# Designing a minibinder against a rubrerythrin subfamily protein

The target is a rubrerythrin subfamily protein from Prevotellaceae.

Target sequence: MEKKLYGLTKGTELEKMITAAANAEANGTKQYYALARMAREQQLPEEVSNTLEQMADQESNHAGFYAMLNGTYPEDIYGIMEKAAKGEYAAEKVLAPLAEALRALGSEEGAKQVEEFIRQEIHHGELLEQLIKKYRK

Starting binder: GLRELLERYLADPDSEETADAIAEYMENSGSPAESFFAGILKVLMKHGTKAHVYRHLRDLYDMVVNGDMEGLELFFSGR

All structures and binding effects here come from prediction, so they are plausible estimates rather than measurements.

## Binder helices 3 and 5

Step 1. The starting binder is the first template, meaning the best design so far. How do the mutations F37->L and L44->K affect it?

Prediction: The variant ranks far worse. In the template, binder F37 rests on target V94, while L44 grazes target E100, A101 and A104. The variant has no reliable placement, so lost hydrophobic surface is only a possible cause.

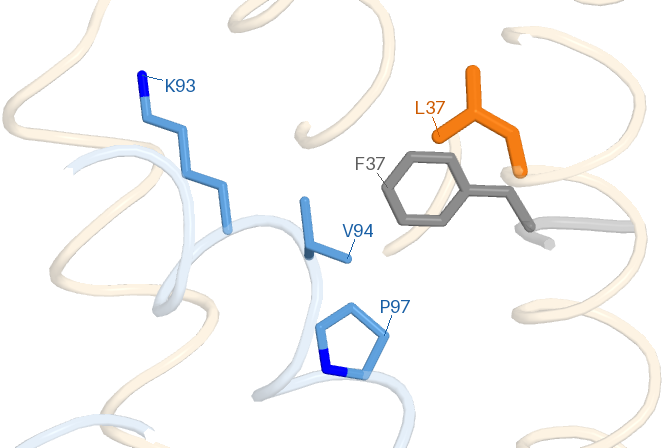
F37->L overlaid on the template's pose near target K93, V94 and P97, with the old side chain gray, the new one orange and target residues blue. In every panel, a dashed line is a polar contact in that particular model; the text counts only contacts that most of the models share.

Step 2. What follows from H47->W, L72->V and F76->I?

Prediction: A large predicted loss. Binder H47 originally meets target A104 and L105, L72 meets target A90, K93 and V94, and F76 also meets V94. The variant's position is too uncertain to show which change matters.

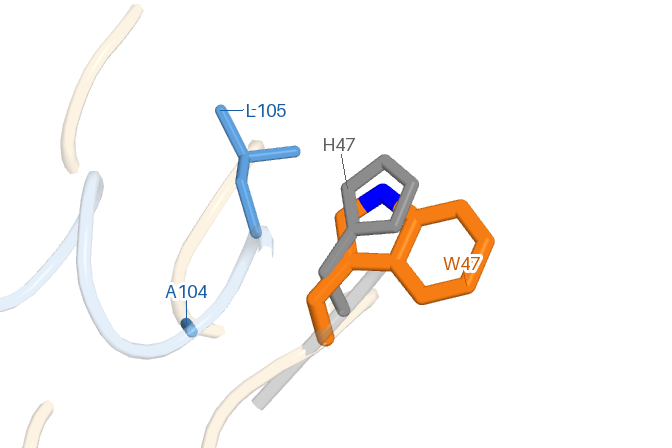
H47->W beside target A104 and L105.

Step 3. How does G71->A, in helix 5, fare?

Prediction: It ranks better and becomes the template. Both residues only brush target A90, and binder I40 loses target A101, so contacts do not explain the gain. Alanine may steady the helix better than flexible glycine.

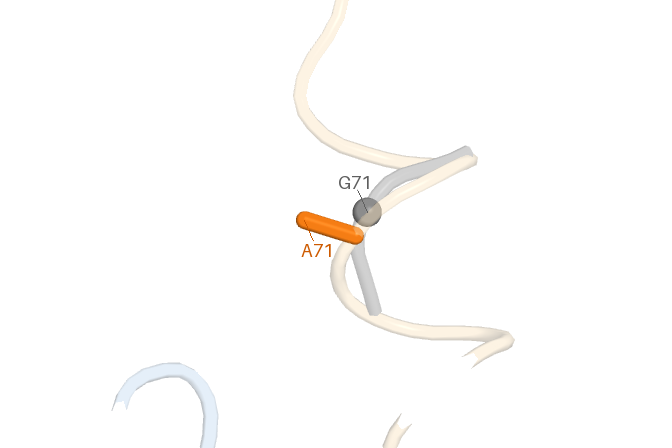
G71->A, with no target residue close enough to draw.

Step 4. What do N28->G, L41->F and L72->I do together?

Prediction: The calculation disfavors them. Binder positions 28 and 41 make no lasting target contact before or after. I72 keeps target V94 but loses K93, against which binder D68 now packs. Either this shift or changes within the binder could be responsible.

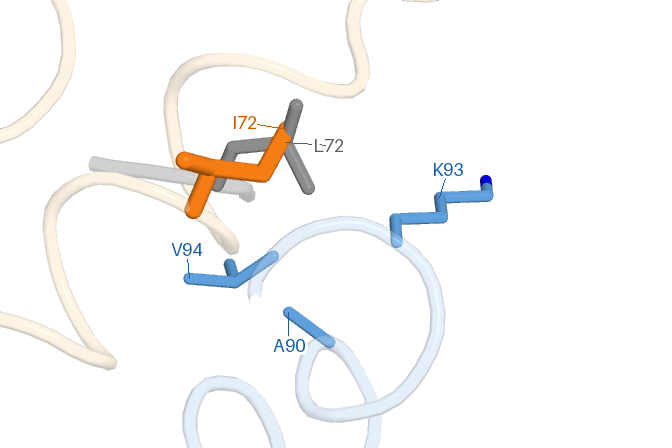
L72->I with target A90, K93 and V94.

## Around target V94 and P97

Step 5. Where do F37->I and R55->K leave the design?

Prediction: Predicted affinity is lower. Binder position 37 loses its packing on target V94, and position 55 its salt bridge to target E100. Hydrophobicity and charge are preserved, suggesting that shape or reach matters for at least one of them.

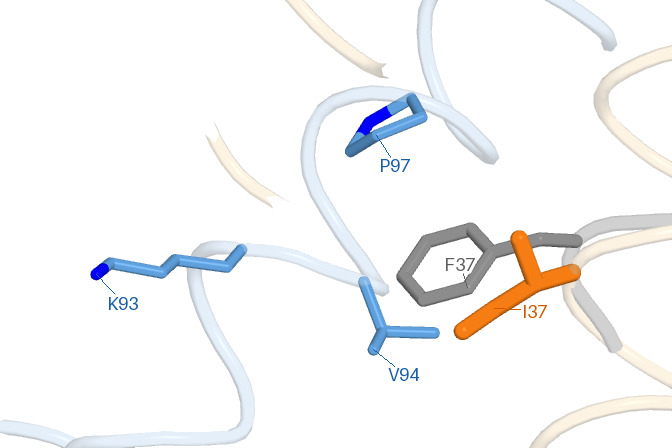
F37->I with target K93, V94 and P97.

Step 6. What is the effect of F36->H with H56->E?

Prediction: The pair underperforms in silico. Binder F36 covers target V94 and L98, whereas H36 keeps V94 and hydrogen-bonds to its backbone but loses L98. Binder E56 packs against target P97, which histidine only skims. Added polarity may suit this nonpolar patch poorly.

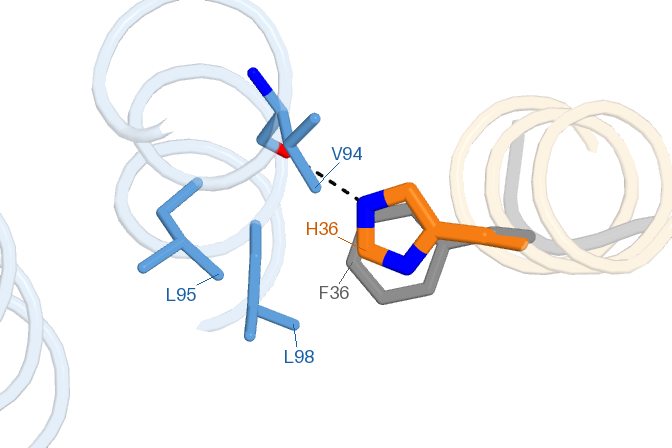
F36->H with target V94, L95 and L98.

Step 7. What about F36->Y alone?

Prediction: The ranking is about level, and the template stays. Like histidine, tyrosine keeps target V94, bonds to its backbone and loses L98, while binder H56 settles onto target P97. The new contacts may merely offset the lost one.

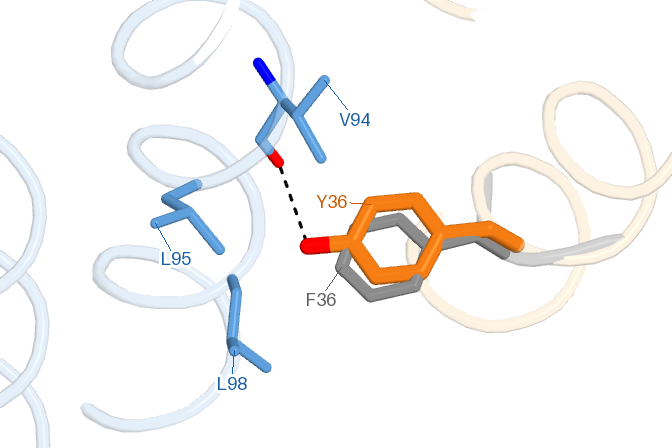
F36->Y with target V94, L95 and L98.

Step 8. How do H52->I, H56->F and D68->E compare with the template?

Prediction: They outperform it in silico, and all are carried forward. Binder F56 lies against target P97, which H56 hardly reaches. E68 preserves the salt bridge to target K93, I52 still only grazes target E100, and binder L72 gains target A90. A nonpolar ring on proline is a plausible benefit, but no mutation is tested alone.

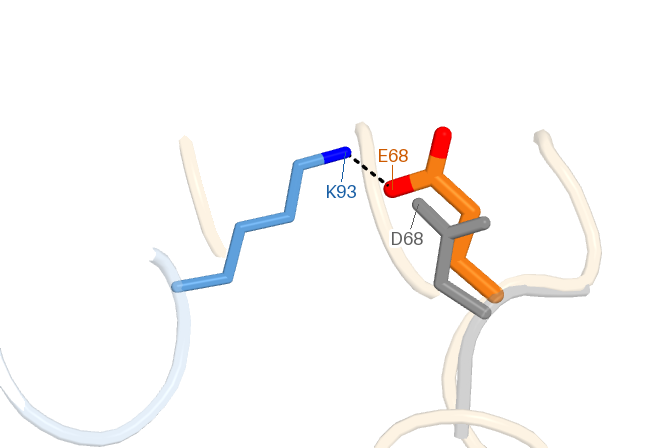
D68->E beside target K93.

## Helix 5 and the binder's tail

Step 9. What happens with F75->Y and R79->V?

Prediction: Predicted affinity is little changed, and neither is kept. Binder Y75 retains phenylalanine's contacts with target A91, V94 and L95. V79 keeps target A84 but gives up arginine's packing on G87 and E88 and its salt bridges to E88 and E121. Binder R55 also loses target E100, so these bridges appear dispensable here.

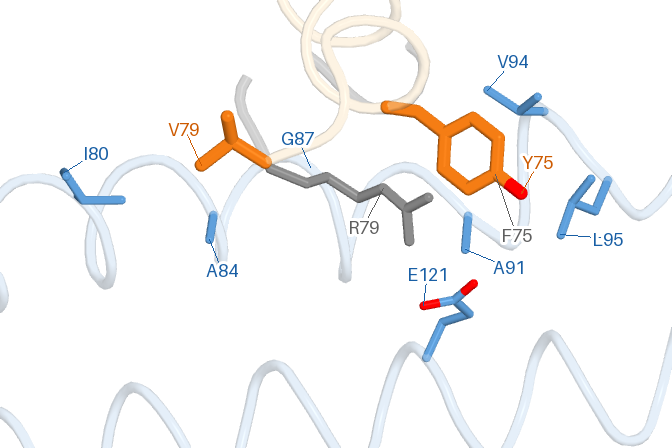
F75->Y and R79->V with target A84, A91, V94, L95 and E121.

Step 10. How does the combination F37->V, L74->W and R79->F rank?

Prediction: Far worse. Binder V37 scarcely reaches target V94, and W74 keeps target K83 but loses K86. F79 lies on target Y73, I80 and A84, without arginine's salt bridges. Binder F75 also leaves target V94 and L95, suggesting that new peripheral contacts cannot replace central packing.

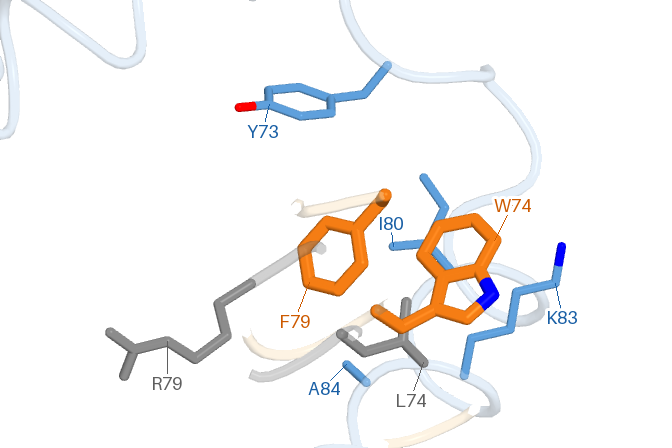
R79->F and L74->W near target Y73, I80, K83 and A84, with the old binder overlaid on the new pose.

Step 11. What does F75->L do by itself?

Prediction: It brings a predicted loss. Leucine holds target A91 and V94 but misses L95, while binder L72 loses target V94 and binder L74 loses target K83. An aromatic ring, whether phenylalanine or tyrosine, seems to fill this site better.

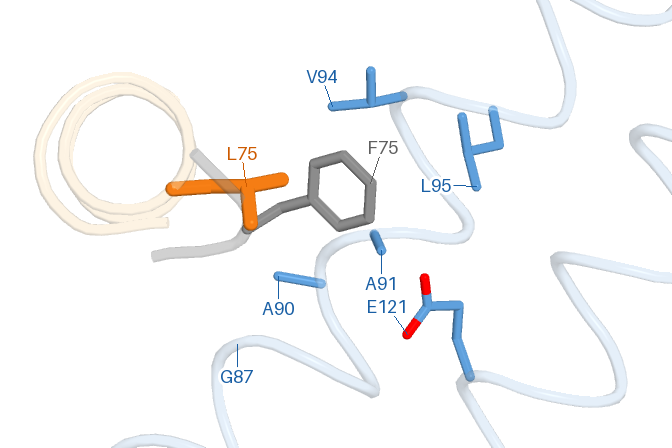
F75->L with target residues including A91, V94 and L95.

## Helix 3 and the surface near target A101

Step 12. What comes of F36->P, I40->R and L44->I?

Prediction: They are strongly disfavored by the calculation. In the template, binder F36 covers target V94 and L98, I40 covers target P97 and L98, and L44 meets target A101. No dependable pose emerges for the variant. Proline may distort the helix, and arginine may bring charge into a nonpolar patch.

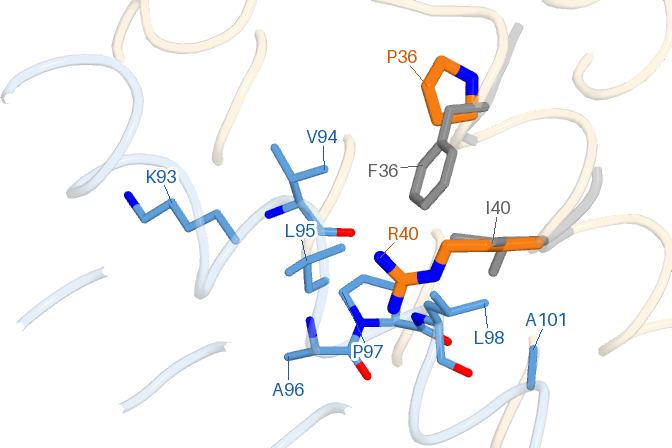
I40->R and F36->P overlaid on the template's pose near target V94, P97, L98 and A101.

Step 13. How does the design respond to V43->K and G78->Q?

Prediction: Predicted affinity is much lower. Binder V43 sits against target A101 and L105, whereas K43 only brushes A101. Q78 adds contacts with target K83 and A84 that glycine lacks, but binder R55 loses target E100 and L74 loses target K83. Putting charge on a hydrophobic site is a likely cost, though it is not isolated.

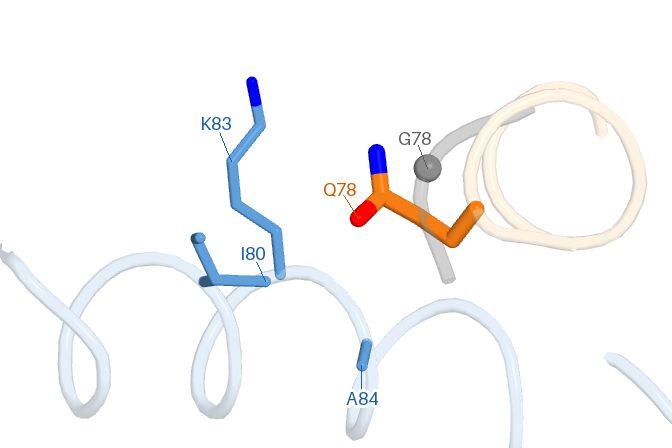
G78->Q with target I80, K83 and A84.

Step 14. What results from L44->F and L72->V?

Prediction: A predicted gain, giving a new template. Binder F44 extends leucine's contact with target A101 to E100, while V72 keeps target V94 but releases A90. Binder F75 gains target G87 and E121, although binder R55 loses its salt bridge. The larger ring and smaller valine may together seat the binder better.

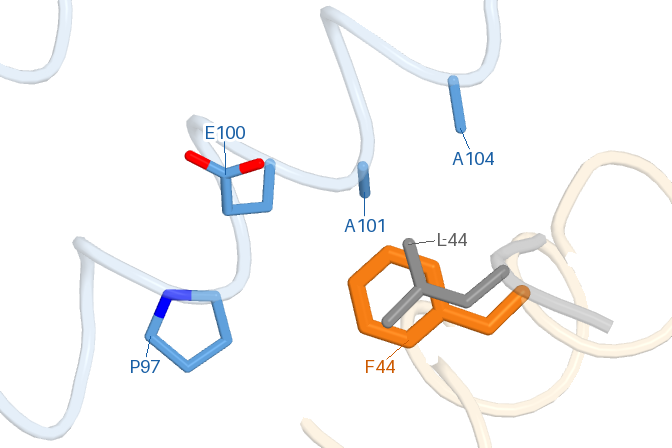
L44->F with target P97, E100, A101 and A104.

## Across the target's helical face

Step 15. How do F56->V, E68->W and R79->N fare?

Prediction: They underperform by a wide margin in silico. Binder V56 loses target P97, W68 lies on target A90 and K93 without a salt bridge, and N79 loses the bridges to target E88 and E121. Binder F37 also leaves target V94. Since losing R79 is tolerated in step 9, the other mutations may matter more.

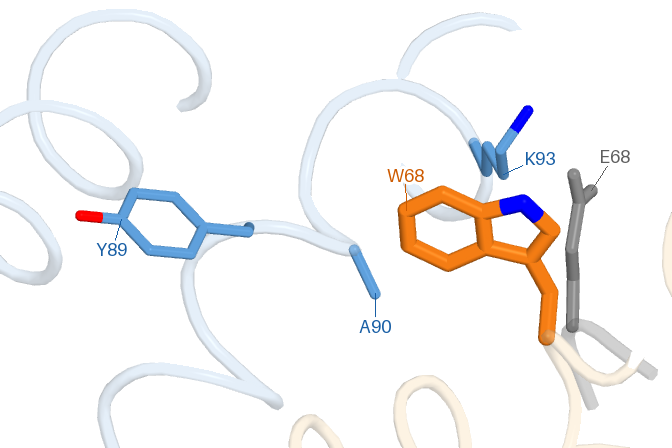
E68->W with target Y89, A90 and K93.

Step 16. Where do F36->E, I40->Q and V43->S rank?

Prediction: Far worse than the template. The original side chains cover target V94, P97, L98, A101 and L105. The variant cannot be placed with confidence, plausibly because polar groups match this hydrophobic strip poorly.

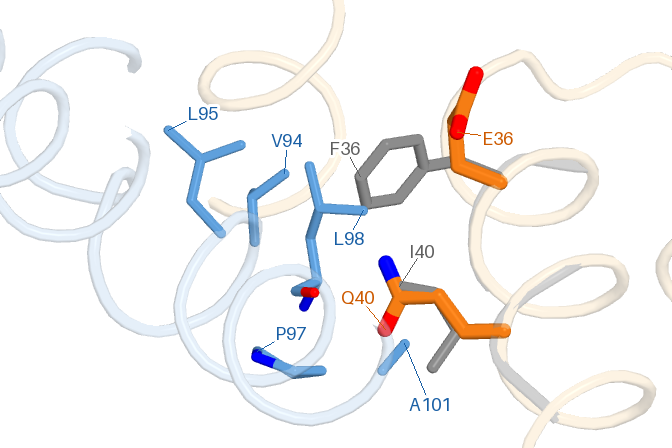
I40->Q and F36->E overlaid on the template's pose near target V94, P97, L98 and A101.

Step 17. What does F75->Y do on its own?

Prediction: It roughly ties with the template and is not adopted. Tyrosine keeps target G87, A91, V94 and L95, losing only E121. The ring appears to do the work, with no evident benefit from the hydroxyl.

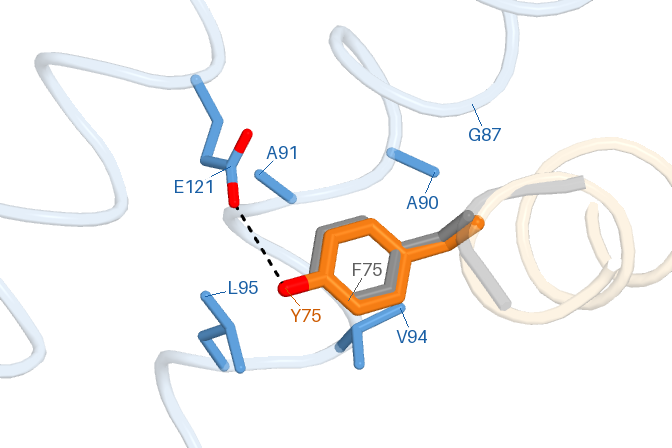
F75->Y with target G87, A91, V94, L95 and E121.

## The whole interface

The best design comes from step 14 and ranks far better than the start. It carries L44->F, H52->I, H56->F, D68->E, G71->A and L72->V, and its interface is predicted with confidence.

Final binder: GLRELLERYLADPDSEETADAIAEYMENSGSPAESFFAGILKVFMKHGTKAIVYRFLRDLYDMVVNGEMEAVELFFSGR

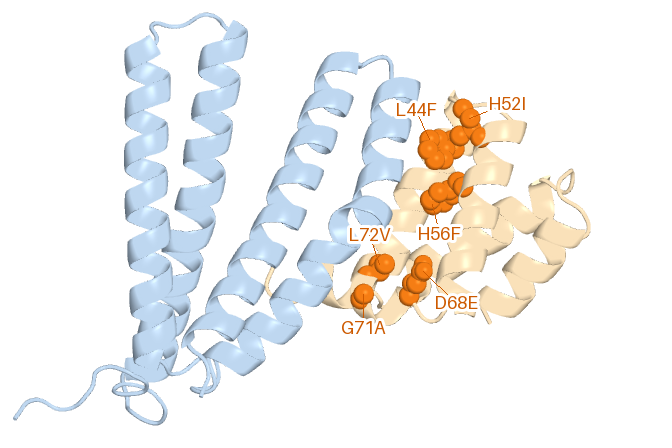
The final complex, with the target pale blue, the binder pale orange and side chains that differ from the start as orange spheres.

The predictions favor hydrophobic coverage of the target from A91 to L105. Binder F36, F37, V72, F75 and F76 surround target V94, with tyrosine tolerated at 36 and 75. Nonpolar I40 and V43 continue the cover over target P97, L98, A101 and L105, and binder H47 meets target A104 and L105. Phenylalanines at 44 and 56 belong to favored combinations, and alanine at 71 is favored on its own.

At the edge, the favored designs keep an acidic residue at binder position 68 opposite target K93, while the salt bridges of binder R55 and R79 look less essential. The calculation disfavors leucine at 75, as well as combinations that remove the ring at 37 or put charged or small polar residues at 36, 40 or 43.